Engineer: How does a small helical binder cover a surface that mixes greasy and aromatic side chains with acidic ones and exposed loop backbone? Our target is a TerB family tellurite resistance protein from Bacteroidales, possibly just one domain of it.

The target sequence is: MNGKLSYSNEDDKCYGATGMAIGLMVFNGEDMLDSMNLDANPGAIMDMRDMFYFNGNPGLSAKSAWQRIKANYGLTVAMLISNVMCRSMVLDRSSVSAEMRQRIYEVVAEEGRESCGLDDDEISRIFNQEYTVLFRVFNHTGVHGIVHDFADTFKRRRIMSRLEILEALRALSTL

The starting minibinder, with 64 residues in three helices, is: MDKEEEEKIKKIIEKLKKLIDDPSSDFDEETLKLLKRIKKYYVNRLKKGDSNFLYRLPKKIFGG

Backbone model:
Amino acid sequence: MNGKLSYSNEDDKCYGATGMAIGLMVFNGEDMLDSMNLDANPGAIMDMRDMFYFNGNPGLSAKSAWQRIKANYGLTVAMLISNVMCRSMVLDRSSVSAEMRQRIYEVVAEEGRESCGLDDDEISRIFNQEYTVLFRVFNHTGVHGIVHDFADTFKRRRIMSRLEILEALRALSTL
Amino acid sequence: MDKEEEEKIKKIIEKLKKLIDDPSSDFDEETLKLLKRIKKYYVNRLKKGDSNFLYRLPKKIFGG
Repeated sequence: MNGKLSYSNEDDKCYGATGMAIGLMVFNGEDMLDSMNLDANPGAIMDMRDMFYFNGNPGLSAKSAWQRIKANYGLTVAMLISNVMCRSMVLDRSSVSAEMRQRIYEVVAEEGRESCGLDDDEISRIFNQEYTVLFRVFNHTGVHGIVHDFADTFKRRRIMSRLEILEALRALSTL
Repeated sequence: MDKEEEEKIKKIIEKLKKLIDDPSSDFDEETLKLLKRIKKYYVNRLKKGDSNFLYRLPKKIFGG
């Protein structure tokens, strides 16, 4: 990954998107996933389902609405960590460098502060907890096999529906 | 962001503004803090023209 988050080639895009889908599955965010298109613009390879709204009674709904916003931030953090781990640990068969880990953190921390008003302790806790879980996931030999098979299918098909993605990743639940 | 979603977000922001700014409201400090955080989230979505940060962060980093 030569120290950059941007994609270098098609395999980088494919494994990055595969990683993001796995990250959603690990943190029970699969309901947010709609489809994947390898030929889409790099930032739009994963198409996500539309957002929740703050629709309830404000006095009863504020805590629930905030918890959902924070959960979606956590899913976004998981997606980016998983993107990088899949590209580094599975495609490149290398560790995620300390510099790259810090780079991921800085990007997600800026977003958390600006978009959600999270403080540094909240951001750091979310990031470190998810990083630990996802490191175990992408270090697993069974996960490597699932990733390679998914990536081969995705490169061949170019576009995968929600059902196709969930079926191809079903094996994660057996690990 | 399409026009329908933009209008929904504007309505949410106005509703939150009324609640936060109403001097007669009896919200405790914690609830008021949450309402302000929720408002900031929607204001930033409207300002940046994105649907949510699940799309925004990949678009910012990877382009598209």

Analyst: It has to bury nonpolar surface without stranding polar groups. All structures and outcomes here are computed rather than measured. Each variant is compared with the template, the best design so far, and substitutions are always in the binder.

Engineer: Does Leu34 to Asp with Ile61 to Leu undermine what the starting design does well?

Analyst: No, it is predicted to build on it, and becomes the template. In helix 2, Asp34 keeps target Ala62 and Trp66 but leaves Lys63. In helix 3, Leu61 covers target Leu5, Leu80 and Val107 as isoleucine does, while binder Phe62 gains a backbone hydrogen bond to target Tyr7. Either substitution could be responsible.

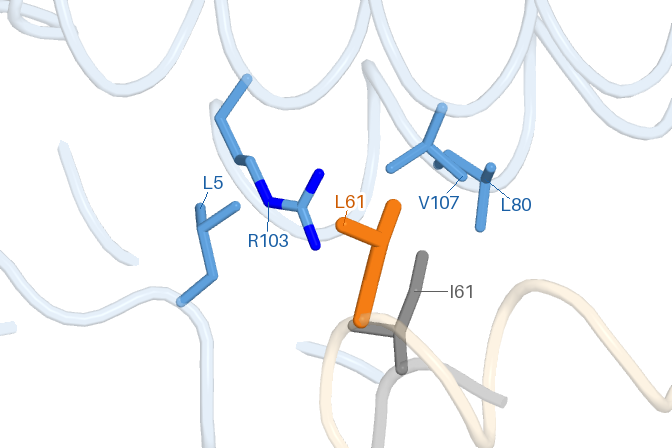
Ile61 to Leu beside target Leu5, Leu80 and Val107, with the old side chain gray, the new one orange and target residues blue. Each close-up shows one of several predicted models, with close polar atoms joined by dashes; the text follows the consensus of the predictions, so the two can differ.

Engineer: What do Lys15 to Arg and Phe62 to Glu do to binding?

Analyst: They weaken predicted binding. Arg15 hydrogen-bonds to the backbone of target Gly56, which lysine merely rests against. Glu62 abandons the ring's site among target Leu5, Tyr7, Leu80, Asn83 and Val84 for Pro42 and Gly43. A carboxylate probably suits that largely nonpolar patch poorly.

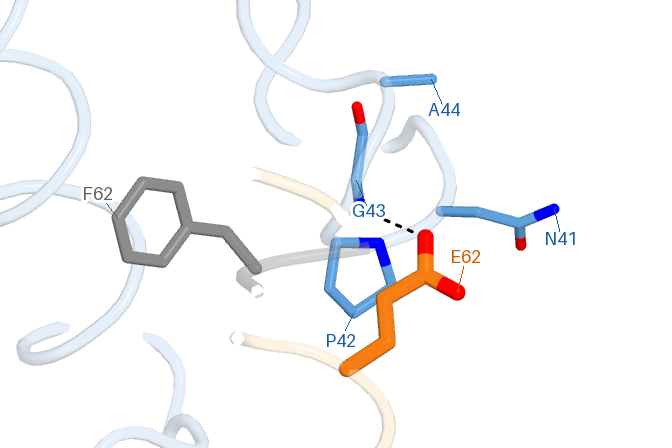
Phe62 to Glu near target Pro42 and Gly43, with the old binder laid onto the new pose.

Engineer: Should Phe53 to Ile keep, gain or lose binding?

Analyst: It is likely to lose binding. Isoleucine retains target Tyr73, Thr76 and Glu111 but misses Asn72, Ser115 and Cys116. Greasiness alone seems insufficient without the ring's reach.

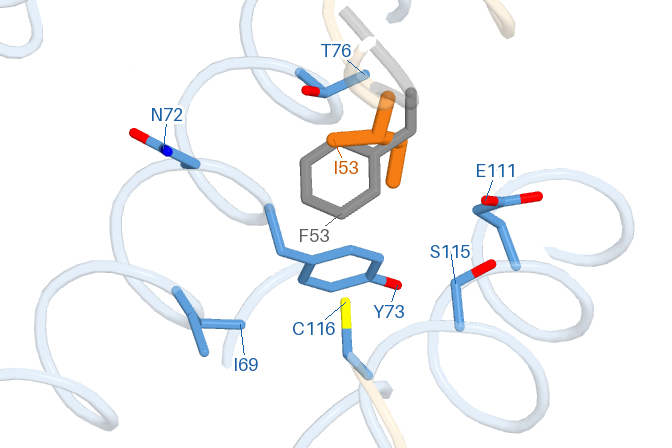
Phe53 to Ile among target Asn72, Tyr73, Thr76 and Glu111.

Engineer: Would you expect Phe53 to Met with Leu61 to Phe to destabilise the complex?

Analyst: Yes, it is likely destabilised. Met53 only grazes target Glu111 and Ser115, and the binder shifts. Phe61 adds target Asn83 and Val84, which apparently cannot make up for the vacated ring site.

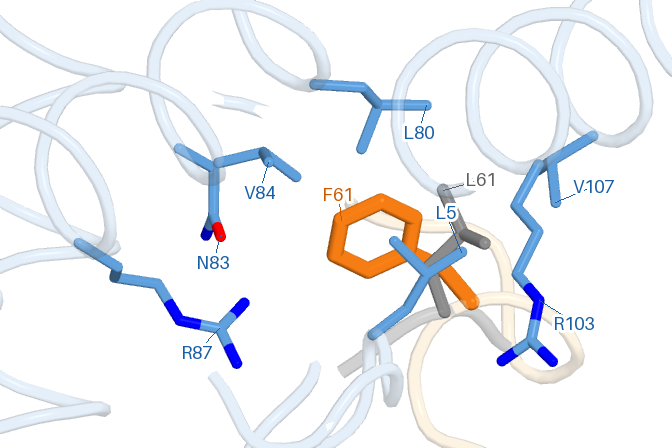
Leu61 to Phe beside target Leu80, Asn83, Val84 and Val107.

Engineer: Can Leu57 to Met with Phe62 to Ile out-bind the template?

Analyst: No, it is predicted to fall far short. Met57 keeps leucine's partners and adds target Val108. Ile62 still touches target Tyr7 and Asn83 but loses Leu5, Leu80, Val84 and the backbone hydrogen bond, making it the likelier cause.

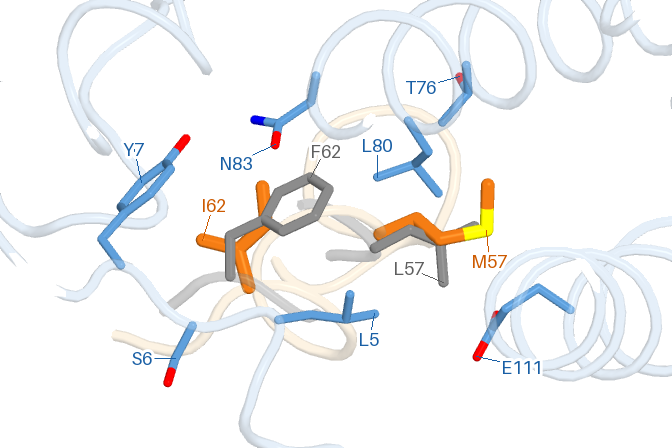
Phe62 to Ile and Leu57 to Met near target Tyr7, Leu80 and Asn83.

Engineer: Which direction does binding move with Arg37 to Gln and Tyr55 to Glu?

Analyst: Downward, in the prediction. Gln37 lies against target Trp66 as arginine does. Glu55 forfeits tyrosine's hydrogen bonds to target Asp47 and the Met48 backbone, and brings a negative charge close to Asp47, so repulsion plausibly contributes.

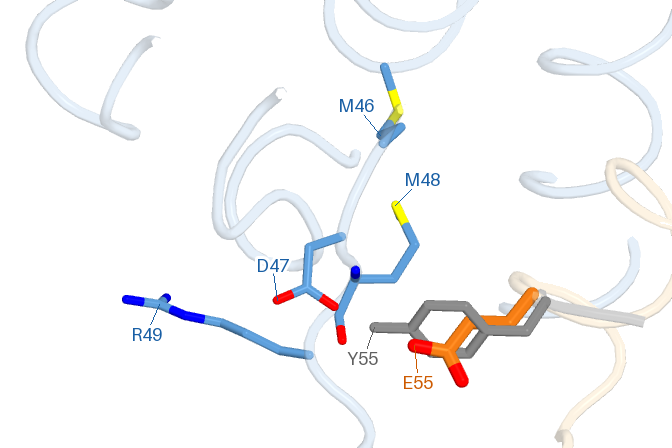
Tyr55 to Glu beside target Asp47 and Met48.

Engineer: Does Asp34 to Thr undermine the template?

Analyst: Yes, the prediction is that it does. Both residues touch target Ala62 and Trp66, so local contacts don't explain it. Farther away, helix 1 loses some contact with target Tyr53 and Phe54.

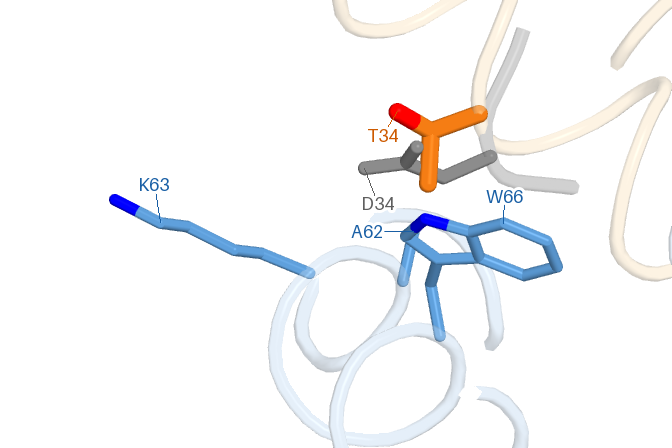
Asp34 to Thr beside target Ala62, Lys63 and Trp66.

Engineer: What does Lys59 to Arg do?

Analyst: Nothing notable; modelled binding holds steady and the template stays. Arginine settles against target Gly43, which lysine only brushes, but it forms no salt bridge.

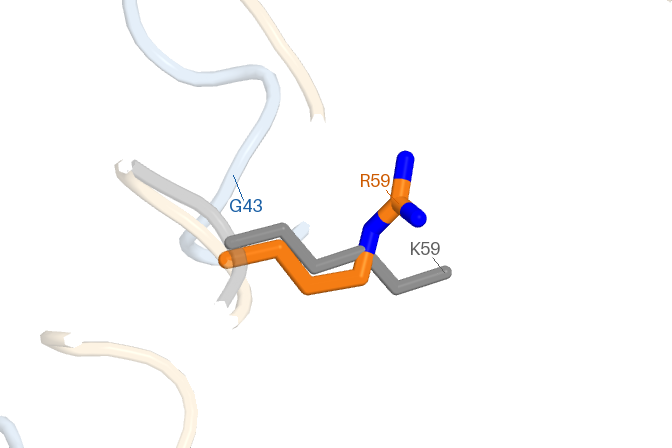
Lys59 to Arg next to target Gly43.

Engineer: Is Leu54 to Phe with Leu57 to Pro expected to keep, gain or lose binding?

Analyst: It is expected to lose binding. Phe54 leaves target Met32 and Met48 for Tyr73, Ser115 and Cys116. Pro57 trades target Thr76, Leu80 and Glu111 for Met20. Proline lacks a backbone NH and may distort helix 3.

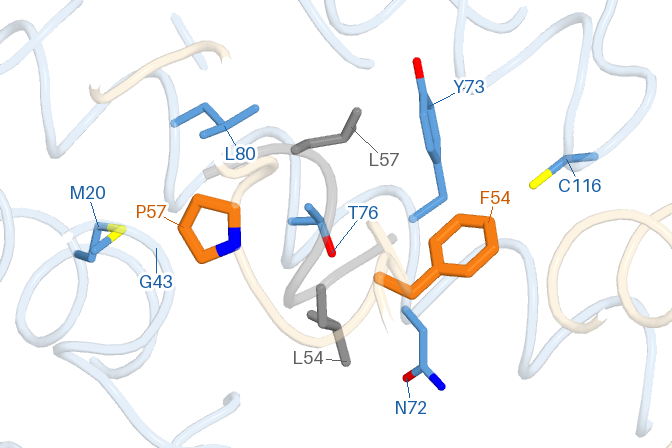
Leu54 to Phe and Leu57 to Pro near target Met20, Tyr73 and Thr76.

Engineer: Would Lys40 to Asn destabilise the complex?

Analyst: No, stability likely stays the same, and the template is unchanged. Lysine hydrogen-bonds to the backbone of target Arg113 and touches Glu114 and Gly117, whereas asparagine makes no lasting contact. Those interactions appear dispensable.

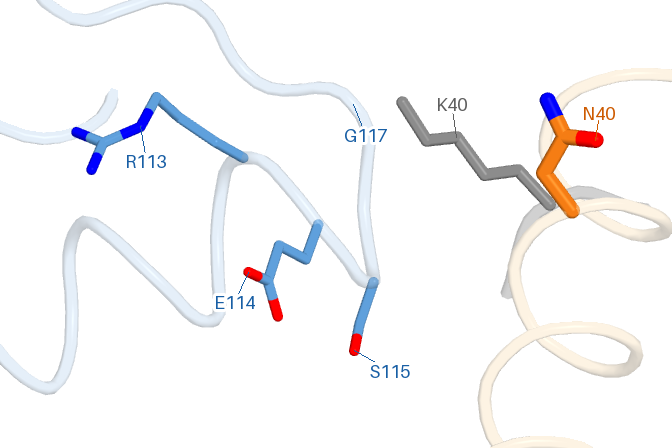
Lys40 to Asn near target Arg113, Glu114 and Gly117.

Engineer: Can Leu54 to His with Leu61 to Phe out-bind the template?

Analyst: No, it falls short in the model. The more polar His54 loses target Met32 and Met48 and scarcely reaches Thr76. Phe61 this time gives up target Leu80. Both thin the nonpolar packing, so either may be at fault.

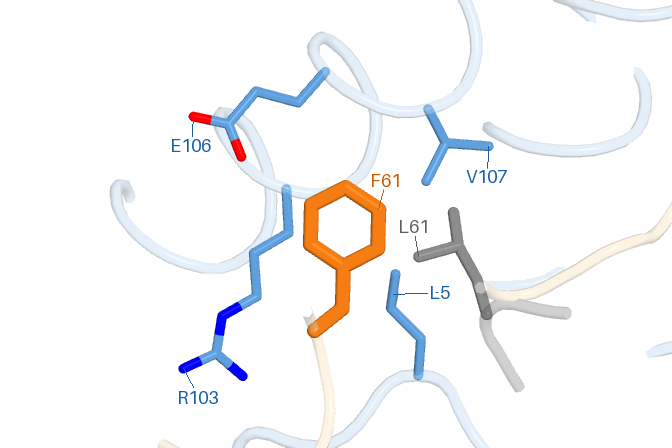
Leu61 to Phe near target Leu5 and Val107, with the old binder laid onto the new pose.

Engineer: Which way does binding move with Leu16 to Pro and Leu57 to Lys?

Analyst: It is predicted to move downward. Pro16 slips from target Phe54 to Pro58, Lys57 finds no stable partner in place of target Thr76, Leu80 and Glu111, and the binder repositions. A disturbed helix 1 or the cost of burying a charge could explain it.

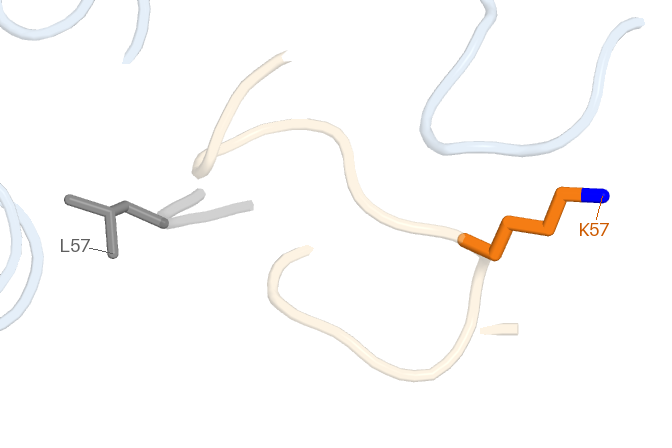
Leu57 to Lys, with the old binder laid onto the new pose and no target residue close enough to draw.

Engineer: Does Pro58 to Ala undermine the template?

Analyst: No, it is predicted to build on it, and is carried forward. Proline rests on target Leu80, while alanine only skims it, Pro42 and Gly43. The gain may be indirect: alanine favors a regular helix, and binder Leu54 now reaches target Met46 and Met79, though it loses Met32.

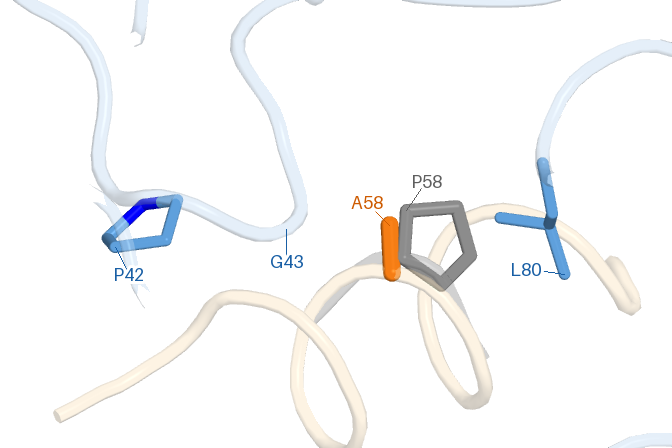
Pro58 to Ala near target Pro42, Gly43 and Leu80.

Engineer: What do Tyr41 to Phe and Phe53 to His do?

Analyst: They weaken computed binding. Phe41 keeps target Ile69 and adds Cys116, but loses Phe52 and a backbone hydrogen bond to Ser115. His53 lets go of target Asn72 and Cys116. Its smaller, polar ring may fill the site less well, though neither substitution is isolated.

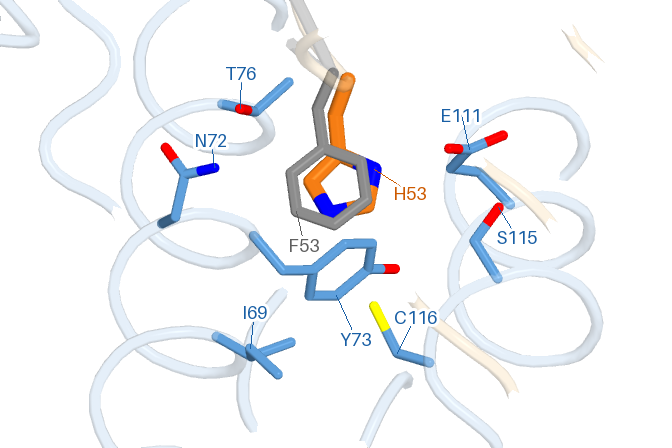
Phe53 to His among target Asn72, Tyr73, Thr76 and Glu111.

Engineer: Should Leu35 to Tyr, Ile38 to Tyr, Arg45 to Met and Arg56 to Asn keep, gain or lose binding?

Analyst: They are likely to lose a great deal. The salt bridges from Arg45 to target Asp50 and from Arg56 to target Glu111 vanish. Tyr35 loses target Pro58, and Tyr38 loses target Trp66. Missing charge pairs and excess bulk may both matter.

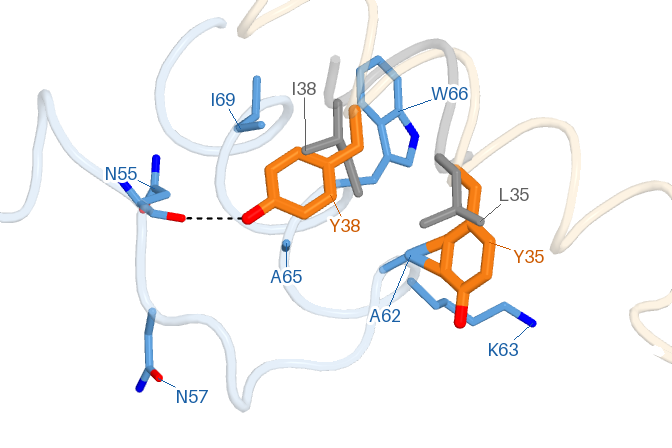
Ile38 to Tyr and Leu35 to Tyr near target Ala62, Ala65, Trp66 and Ile69.

Engineer: Would you expect Lys8 to Arg, Leu35 to Gln, Ile38 to Val and Leu57 to Gln to destabilise the complex?

Analyst: No, it is likely stabilised, and this becomes the template. Where lysine has no steady partner, Arg8 forms a salt bridge with target Asp50 and lies on Phe54. Gln35 keeps only target Ala62. Val38 exchanges that residue for target Pro58 while holding Ala65, Trp66 and Ile69. Gln57 adds target Val107 and Val108 to Leu80 and Glu111. The credit belongs to the set.

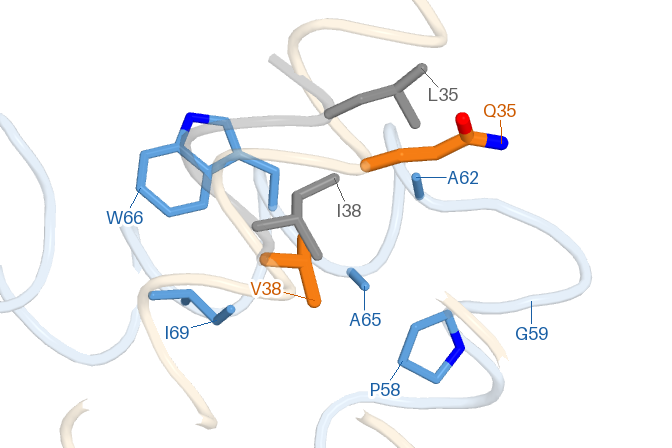
Ile38 to Val and Leu35 to Gln near target Pro58, Ala62, Trp66 and Ile69.

Engineer: Can Asn52 to Ser with Gln57 to Leu out-bind the template?

Analyst: No, the prediction is a tie, so the template stands. Ser52 touches target Tyr53 as asparagine does, and Leu57 matches glutamine's contacts, suggesting the amide is inessential. Binder Arg8 loses its salt bridge, while Arg37 gains one with target Glu122.

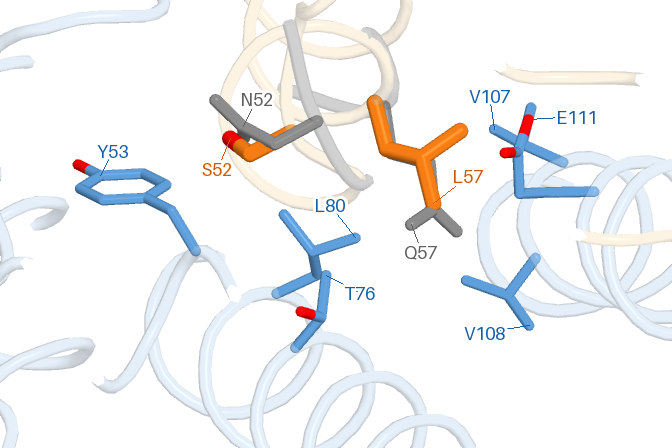
Gln57 to Leu and Asn52 to Ser near target Tyr53, Leu80, Val107 and Glu111.

Engineer: Which direction does binding move with Arg8 to Leu, Asp34 to Pro, Leu54 to Phe and Phe62 to Met?

Analyst: Sharply downward in the model, which finds no reliable placement for the binder. The new contacts are therefore unknown. The old residues engage target Asp50, Trp66, Met48 and Tyr7, respectively, so several footholds are probably disturbed together.

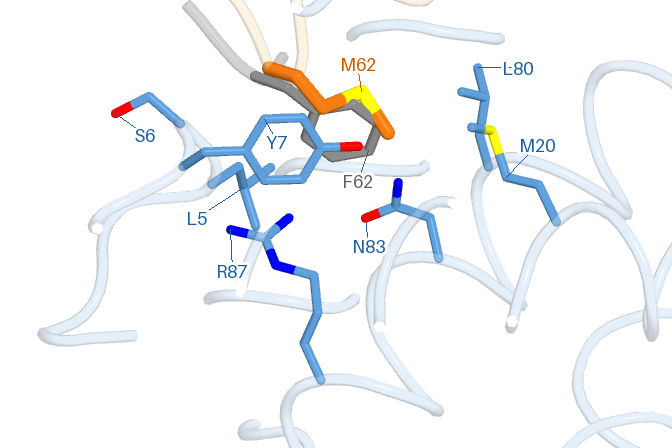
Phe62 to Met near target Leu5, Tyr7, Leu80 and Asn83.

Engineer: Do Arg37 to Asn, Tyr41 to Met, Asn44 to Gln and Tyr55 to Asn undermine the template?

Analyst: No, the variant is predicted to keep pace, without replacing it. Asn37 retains target Trp66, Met41 target Ile69 and Ser115, and Asn55 target Gly43 and Ala44. Gln44 swaps a hydrogen bond to target Ser115 for packing there and on Glu114. These positions seem tolerant.

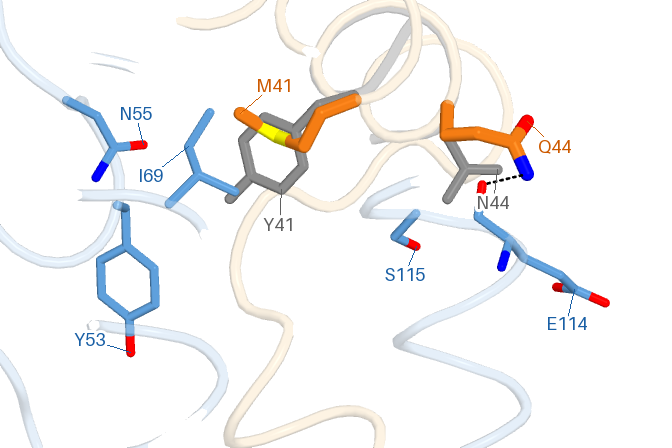
Tyr41 to Met and Asn44 to Gln near target Ile69, Glu114 and Ser115.

Engineer: Which design is best overall?

Analyst: The one carrying Lys8 to Arg, Leu34 to Asp, Leu35 to Gln, Ile38 to Val, Leu57 to Gln, Pro58 to Ala and Ile61 to Leu. It is predicted to bind far better than the start, with a confidently modelled interface.

Its sequence is: MDKEEEERIKKIIEKLKKLIDDPSSDFDEETLKDQKRVKKYYVNRLKKGDSNFLYRQAKKLFGG

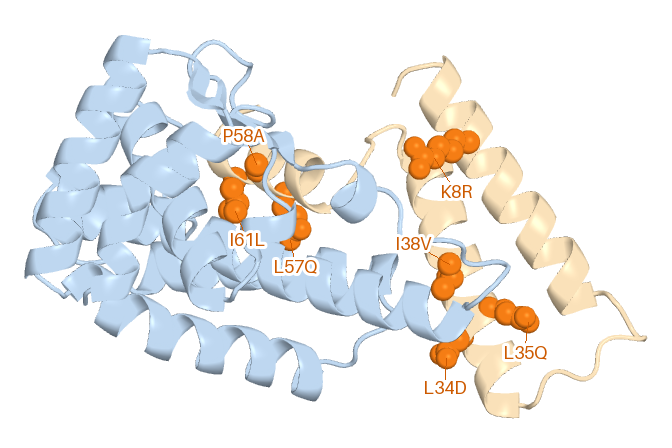
The whole final complex, with the target pale blue, the binder pale orange and side chains that differ from the start as orange spheres.

Engineer: What does this target want from a binder?

Analyst: The predictions favor a helix 3 anchored by Phe53 against target Asn72, Tyr73 and Thr76, and by Phe62 against target Leu5, Tyr7 and Leu80. Between them, they favor leucine at 54 and 61, uncharged leucine or glutamine at 57, and alanine over proline at 58. In helix 2, they favor aspartate over threonine at 34 and a compact aliphatic residue at 38 against target Trp66 and Ile69. The best design also sets positive charges against target Asp50, Glu110, Glu111 and Glu114, while binder positions 37, 40, 41, 44 and 59 allow some freedom.

The predictions disfavor replacing either phenylalanine anchor. With less certainty, because the substitutions come in combination, they also disfavor new helical prolines, rings at binder positions 35, 38, 54 and 61, and an acid at 55 facing target Asp47.